# Side-chain changes in a minibinder against a RelE/StbE toxin

The target was the RelE/StbE replicon stabilization toxin from Methanosarcina.

Target sequence: MKYVRVILTPEAADAYNSLMSKAPESKQEEIILNAFLQKVELLKENVHYGQPIAKKLIPAEYKTRYGITNLFRVELPNFWRMLYTLTAGSSGIEILVLVLDIIDHKKYDRKFGYKK

Starting binder sequence: MFSDEELKALIDKLGHMPDKEARAAVREAGKKMSFKDQLRLFAFARQYAKENPERRGYAIVNGVPSAFNSDGTIEI

All structures and binding outcomes here were computed, and none was measured.

## 1. F42->W/I76->D

By the model, F42->W/I76->D was far less likely to bind than the starting design, which remained the parent. The variant could not be placed reliably. In the parent, F42 lay against target Y16, N17 and M20, and the terminal I76 sat among target L8, Y16, F36 and V40. A charge in that hydrophobic patch was probably costly, though the larger tryptophan may also have hurt.

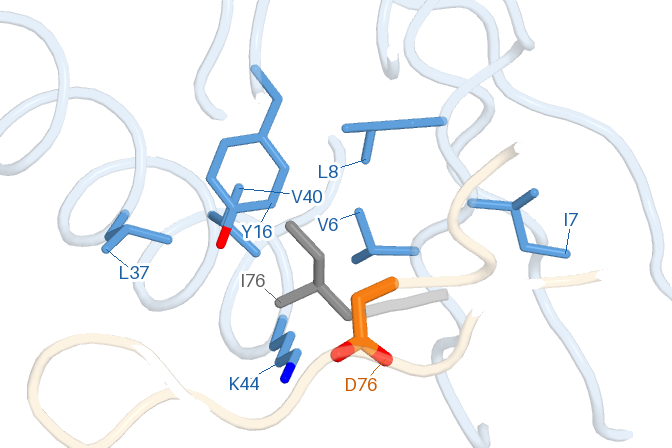
I76->D overlaid on the parent's pose near target L8, Y16 and V40, with the old side chain gray, the new one orange and target residues blue. In every panel, a dashed line is a polar contact in that particular model; the discussion ignores those that don't recur across predictions.

## 2. R46->Y/N62->L

R46->Y/N62->L made predicted binding far less likely, and no dependable complex emerged. The parent's R46 formed a salt bridge with target D14, and its N62 hydrogen-bonded to target N34. Tyrosine lacks the charge and leucine the polar group, so either loss could have mattered.

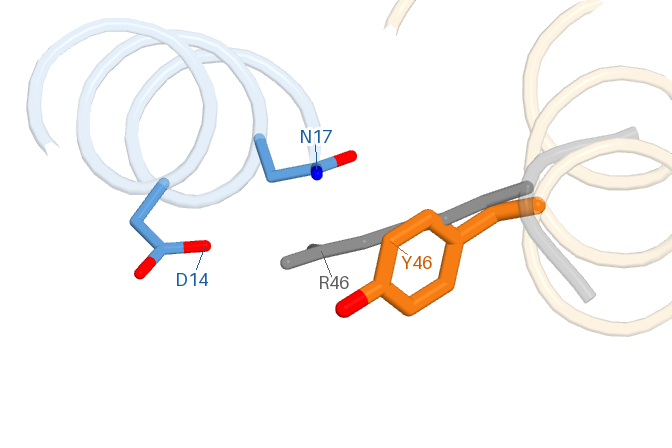
R46->Y overlaid on the parent's pose beside target D14 and N17.

## 3. L39->M/I74->W

The model rated L39->M/I74->W much less likely to bind. Binder M39 still touched target M20, while binder W74 kept the backbone hydrogen bond to target L8 and packed against L8, A13 and Y16. These largely preserved contacts did not explain the drop.

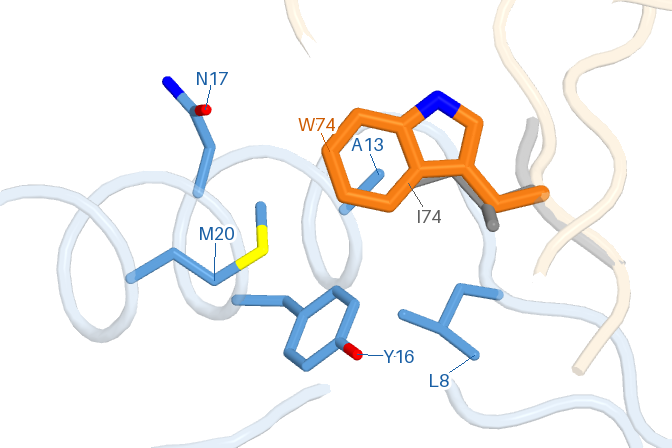
I74->W among target L8, A13 and Y16.

## 4. F42->T/D71->N

F42->T/D71->N was more likely to bind, by the model, and became the parent. In the binder's third helix, threonine gave up the ring's contacts with target Y16 and N17 but kept M20. Binder residue 71 only grazed target P10 in either form. A smaller residue 42 may have let the helix settle more comfortably, though this pair alone could not assign credit.

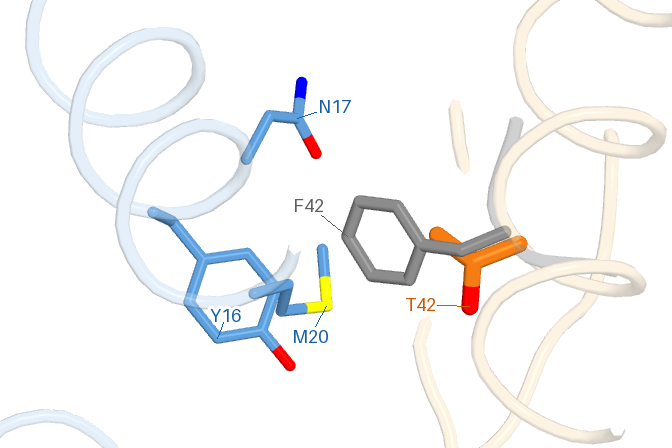
F42->T facing target Y16, N17 and M20.

## 5. T42->V/N62->Y

With T42->V/N62->Y, modelled binding became far less likely, and the binder's position was uncertain. Valine removed a hydroxyl near target M20 with little change in size. Tyrosine replaced the small amide that had bonded to target N34, plausibly the greater disturbance, but the two effects were not separated.

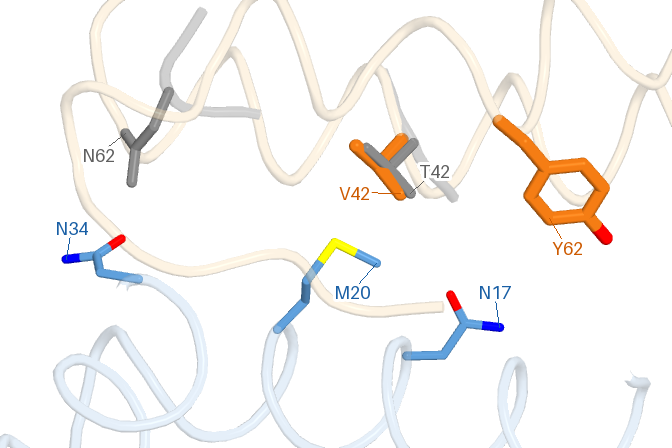
N62->Y and T42->V overlaid on the parent's pose near target N17, M20 and N34.

## 6. F68->A/I76->F

F68->A/I76->F raised the predicted likelihood of binding, and both changes were carried forward. Binder F76 retained the backbone hydrogen bonds to target V6 and K44 and the packing on L8, Y16, F36 and V40, while also reaching L37. The ring may have filled this hydrophobic patch better. Alanine at binder position 68 gave up only a faint contact with target N17.

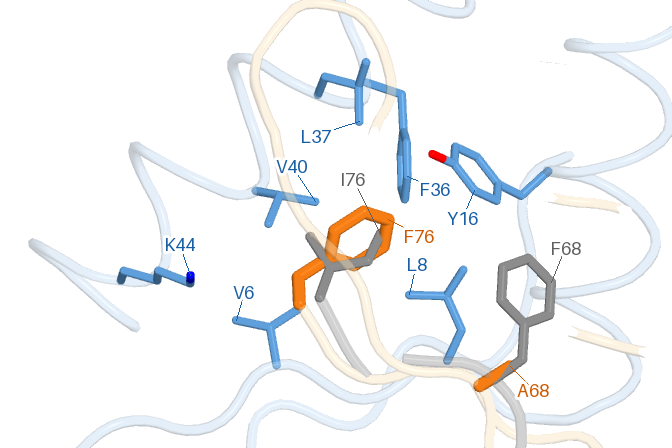
I76->F and F68->A with target L8, Y16, F36, L37 and V40.

## 7. N71->D

N71->D left predicted binding about as likely as before, so the parent kept N71. Both side chains merely brushed target P10 from a binder loop. This neutral reversal suggested that F42->T had supplied the gain in variant 4.

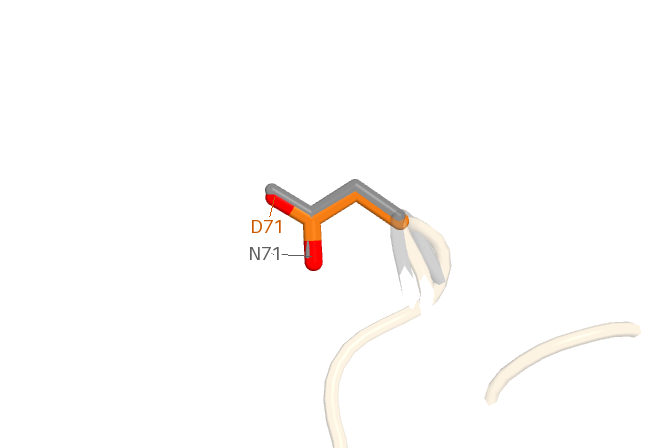
N71->D, with no target residue near enough to draw.

## 8. V64->S/F76->P

V64->S/F76->P was far less likely to bind in the model, which found no convincing arrangement. Serine put a polar group where binder V64 had covered target L37. Proline removed the binder's terminal aromatic ring and, having no backbone NH, may also have disrupted pairing with target V6.

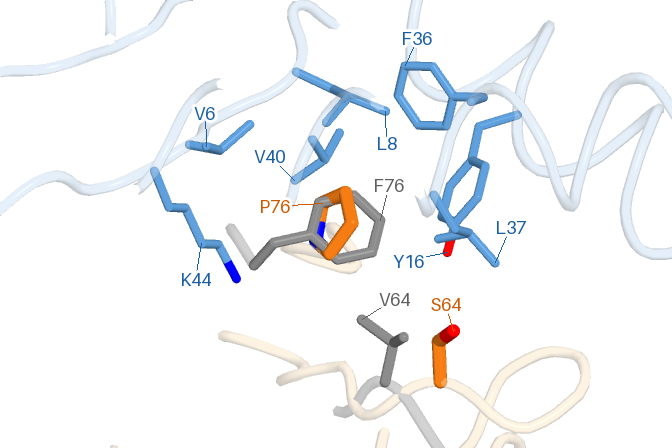
F76->P and V64->S with target V6, Y16, L37 and V40.

## 9. R55->L/A68->F

The model judged R55->L/A68->F about as likely to bind as the parent, and it was set aside. Binder residue 55 had no lasting target contact, and the restored F68 only skimmed target Y16, N17 and M20. Elsewhere, binder R46 lost its salt bridge to target D14 without evident cost. Tolerance of F68 pointed toward I76->F as the useful change in variant 6, though R55->L clouded the comparison.

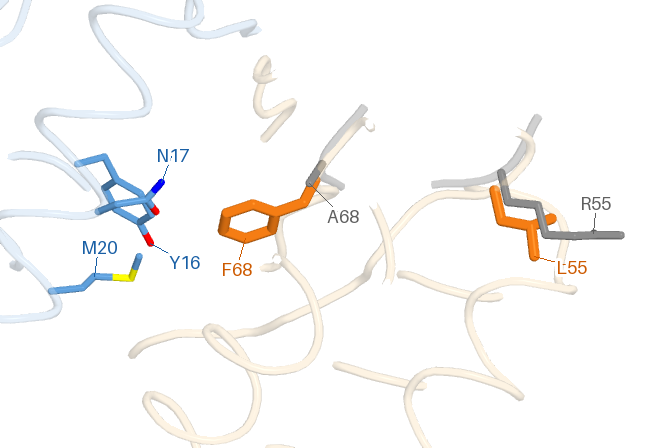
A68->F and R55->L with target Y16, N17 and M20.

## 10. E75->Y

E75->Y was less likely to bind, by the model. From the binder's third strand, tyrosine still lay against target R5 and I7 but could not form glutamate's salt bridge with R5. That charge pairing was probably useful, although contacts also shifted elsewhere, including loss of the bridge between binder R46 and target D14.

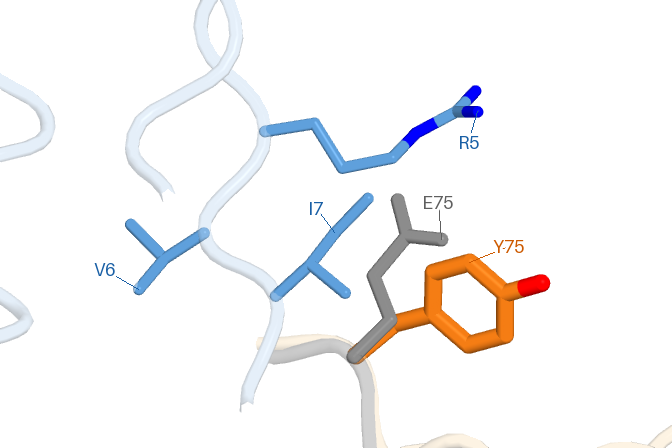
E75->Y beside target R5, V6 and I7.

## 11. T73->F

T73->F made little difference to the computed likelihood of binding and was not kept. The ring preserved contacts with target I7, T9 and P10 and lost the one with L8. This binder strand position appeared to accept bulk without profiting from it.

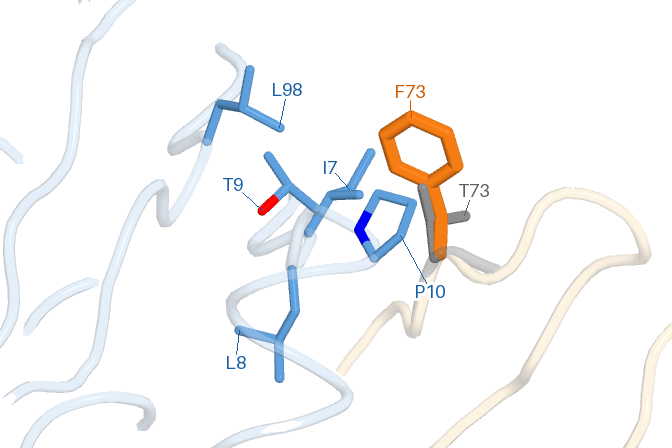
T73->F near target I7, L8, T9 and P10.

## 12. V64->D/G72->A

Binding was predicted to be far less likely with V64->D/G72->A, and no trustworthy pose was found. Aspartate introduced a charge where binder V64 had met the hydrophobic target L37. Alanine might also have strained the binder's backbone at G72, which had lightly touched target T9, P10 and A13.

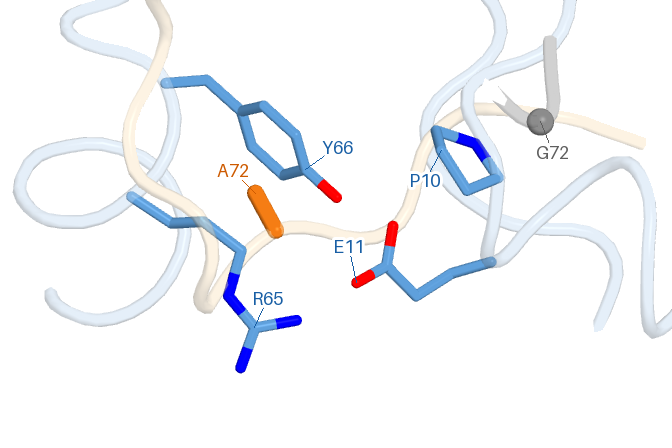
G72->A overlaid on the parent's pose near target P10 and E11.

## 13. T42->A

By the model, T42->A was more likely to bind, and it became the parent. Alanine still reached target M20. Binder F35 traded target P24 for E30, binder V64 gained target E41, and binder F76 gained target V6. A close approach of two positive charges, binder R56 and target R5, also disappeared. Trimming one side chain seemed to let the whole binder seat better.

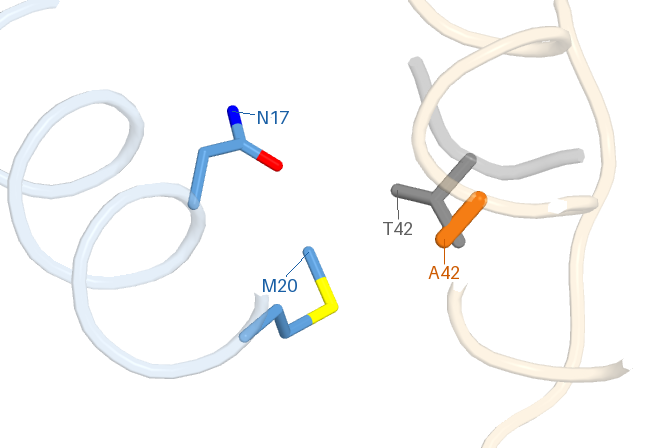
T42->A opposite target N17 and M20.

## 14. A42->L/R46->D

A42->L/R46->D sharply lowered the predicted likelihood of binding. Leucine still met target M20, but restored bulk where trimming had helped. Binder D46 hydrogen-bonded to target N17 and lost the salt bridge to D14, whose negative charge it now shared. Binder I74 and F76 also lost packing on target L8 and V6, respectively. Crowding, repulsion or both could have been responsible.

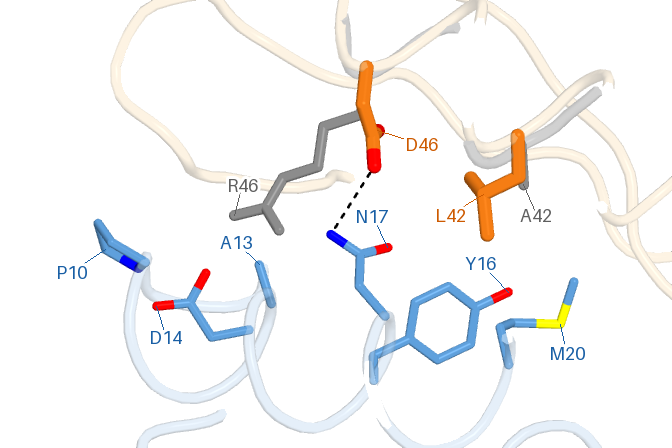
R46->D and A42->L facing target D14, N17 and M20.

## 15. F35->Y

F35->Y was about equally likely to bind in the model, and the parent stood. Binder F35 had touched target A23, E30 and L33, whereas tyrosine kept only E30. The exact packing of this ring apparently mattered little.

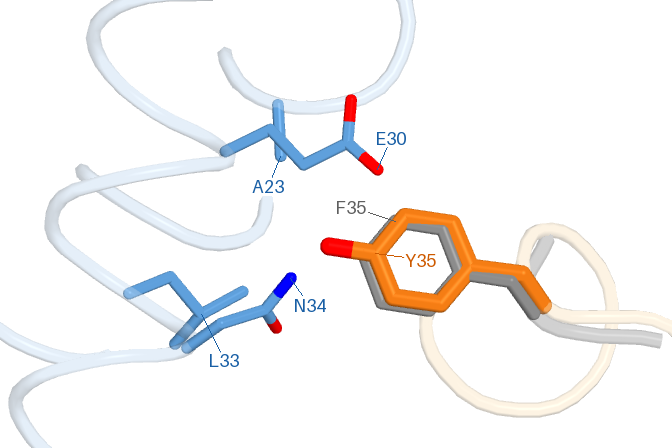
F35->Y near target A23, E30 and L33.

## 16. A59->G/N71->D

The modelled chance of binding held roughly steady with A59->G/N71->D, and neither change was retained. Binder residue 59 made no persistent target contact, and residue 71 again stayed at the fringe of target P10.

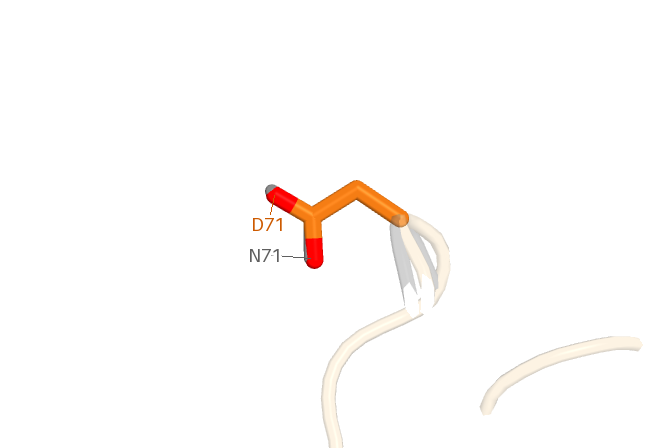
N71->D, with no target residue within drawing distance.

## 17. G72->D

G72->D was predicted to be about as likely to bind as the parent, which stayed in place. Aspartate rested against target P10, while binder R46 exchanged its bridge to target D14 for a hydrogen bond to N17. Glycine was evidently dispensable here, making V64->D the likelier cause of the drop in variant 12.

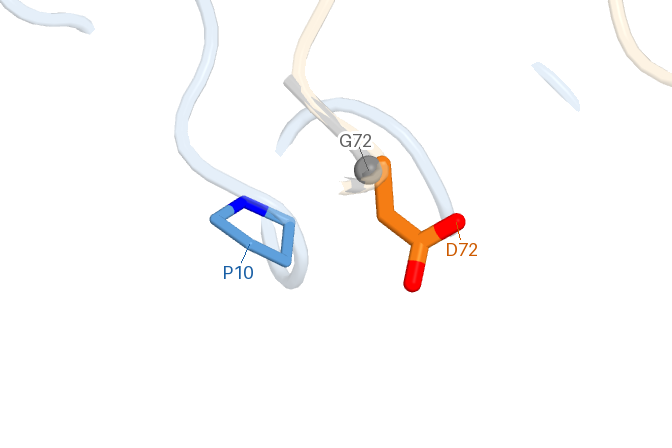
G72->D beside target P10.

## 18. E28->K/K36->R

E28->K/K36->R left the computed likelihood of binding essentially unchanged and was not adopted. Binder residue 28 stayed out of contact. Binder R36 gained a hydrogen bond to the backbone of target P24 and a salt bridge with E25. Such polar contacts may add little when water competes for them.

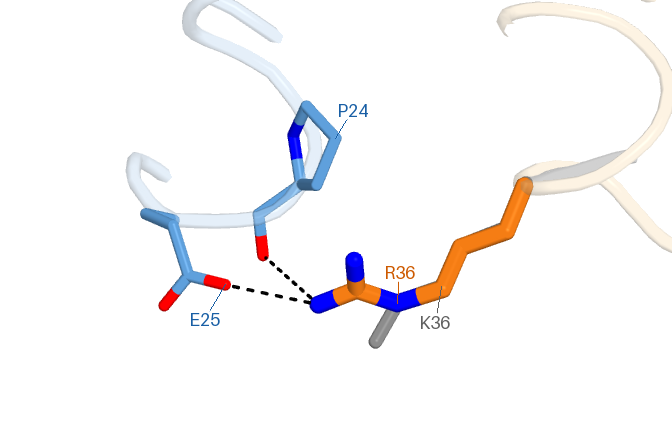
K36->R next to target P24 and E25.

## 19. Q47->K/N71->D

By the model, Q47->K/N71->D was about as likely to bind as the parent, and it was not carried forward. Binder residue 47 had no stable target contact despite adjoining R46, and residue 71 remained marginal to target P10.

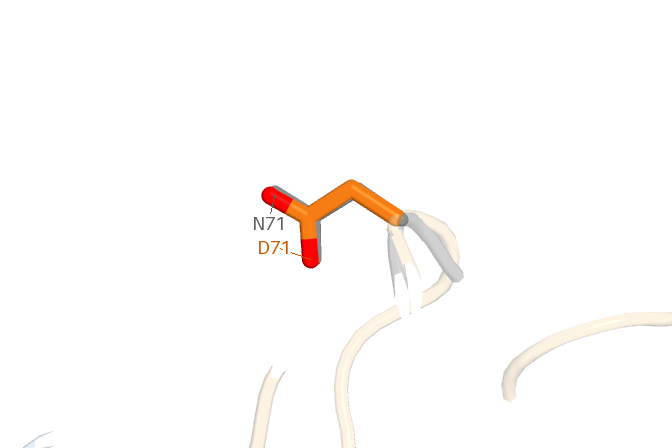
N71->D, with no target residue close enough to show.

## What the predictions favored

The best design was variant 13, which differed from the start by F42->A/F68->A/D71->N/I76->F and was far more likely to bind, by the model.

Final binder sequence: MFSDEELKALIDKLGHMPDKEARAAVREAGKKMSFKDQLRLAAFARQYAKENPERRGYAIVNGVPSAANSNGTIEF

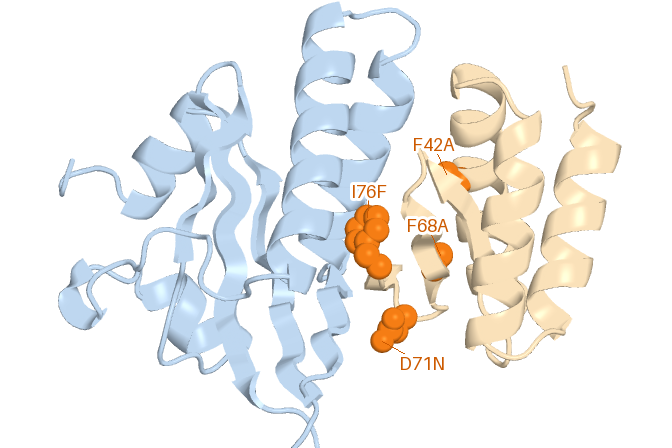
The final complex, with the target pale blue, the binder pale orange and side chains that differ from the start as orange spheres.

In this confidently predicted interface, binder I74 and F76 formed backbone hydrogen bonds with target L8 and V6. The predictions favored a large hydrophobic residue at binder position 76, with phenylalanine reaching target Y16, F36, L37 and V40. Beside it, they favored glutamate at 75 to pair with target R5, and keeping isoleucine at 74. Opposite target M20, they favored a small residue at binder position 42, where alanine did best.

The best design also retained a hydrophobic V64 against target L37, a polar N62 bonded to target N34, and a positive R46 near target D14. Support for these came only from paired changes, and the D14 bridge was sometimes lost without penalty. Binder positions 35, 36 and 71 to 73 tolerated substitutions without gain.

With the same caution about paired changes, the predictions argued against aspartate or proline at binder position 76, polar residues at 64, tryptophan at 74, bulk at 42 or 62, and aspartate or tyrosine at 46.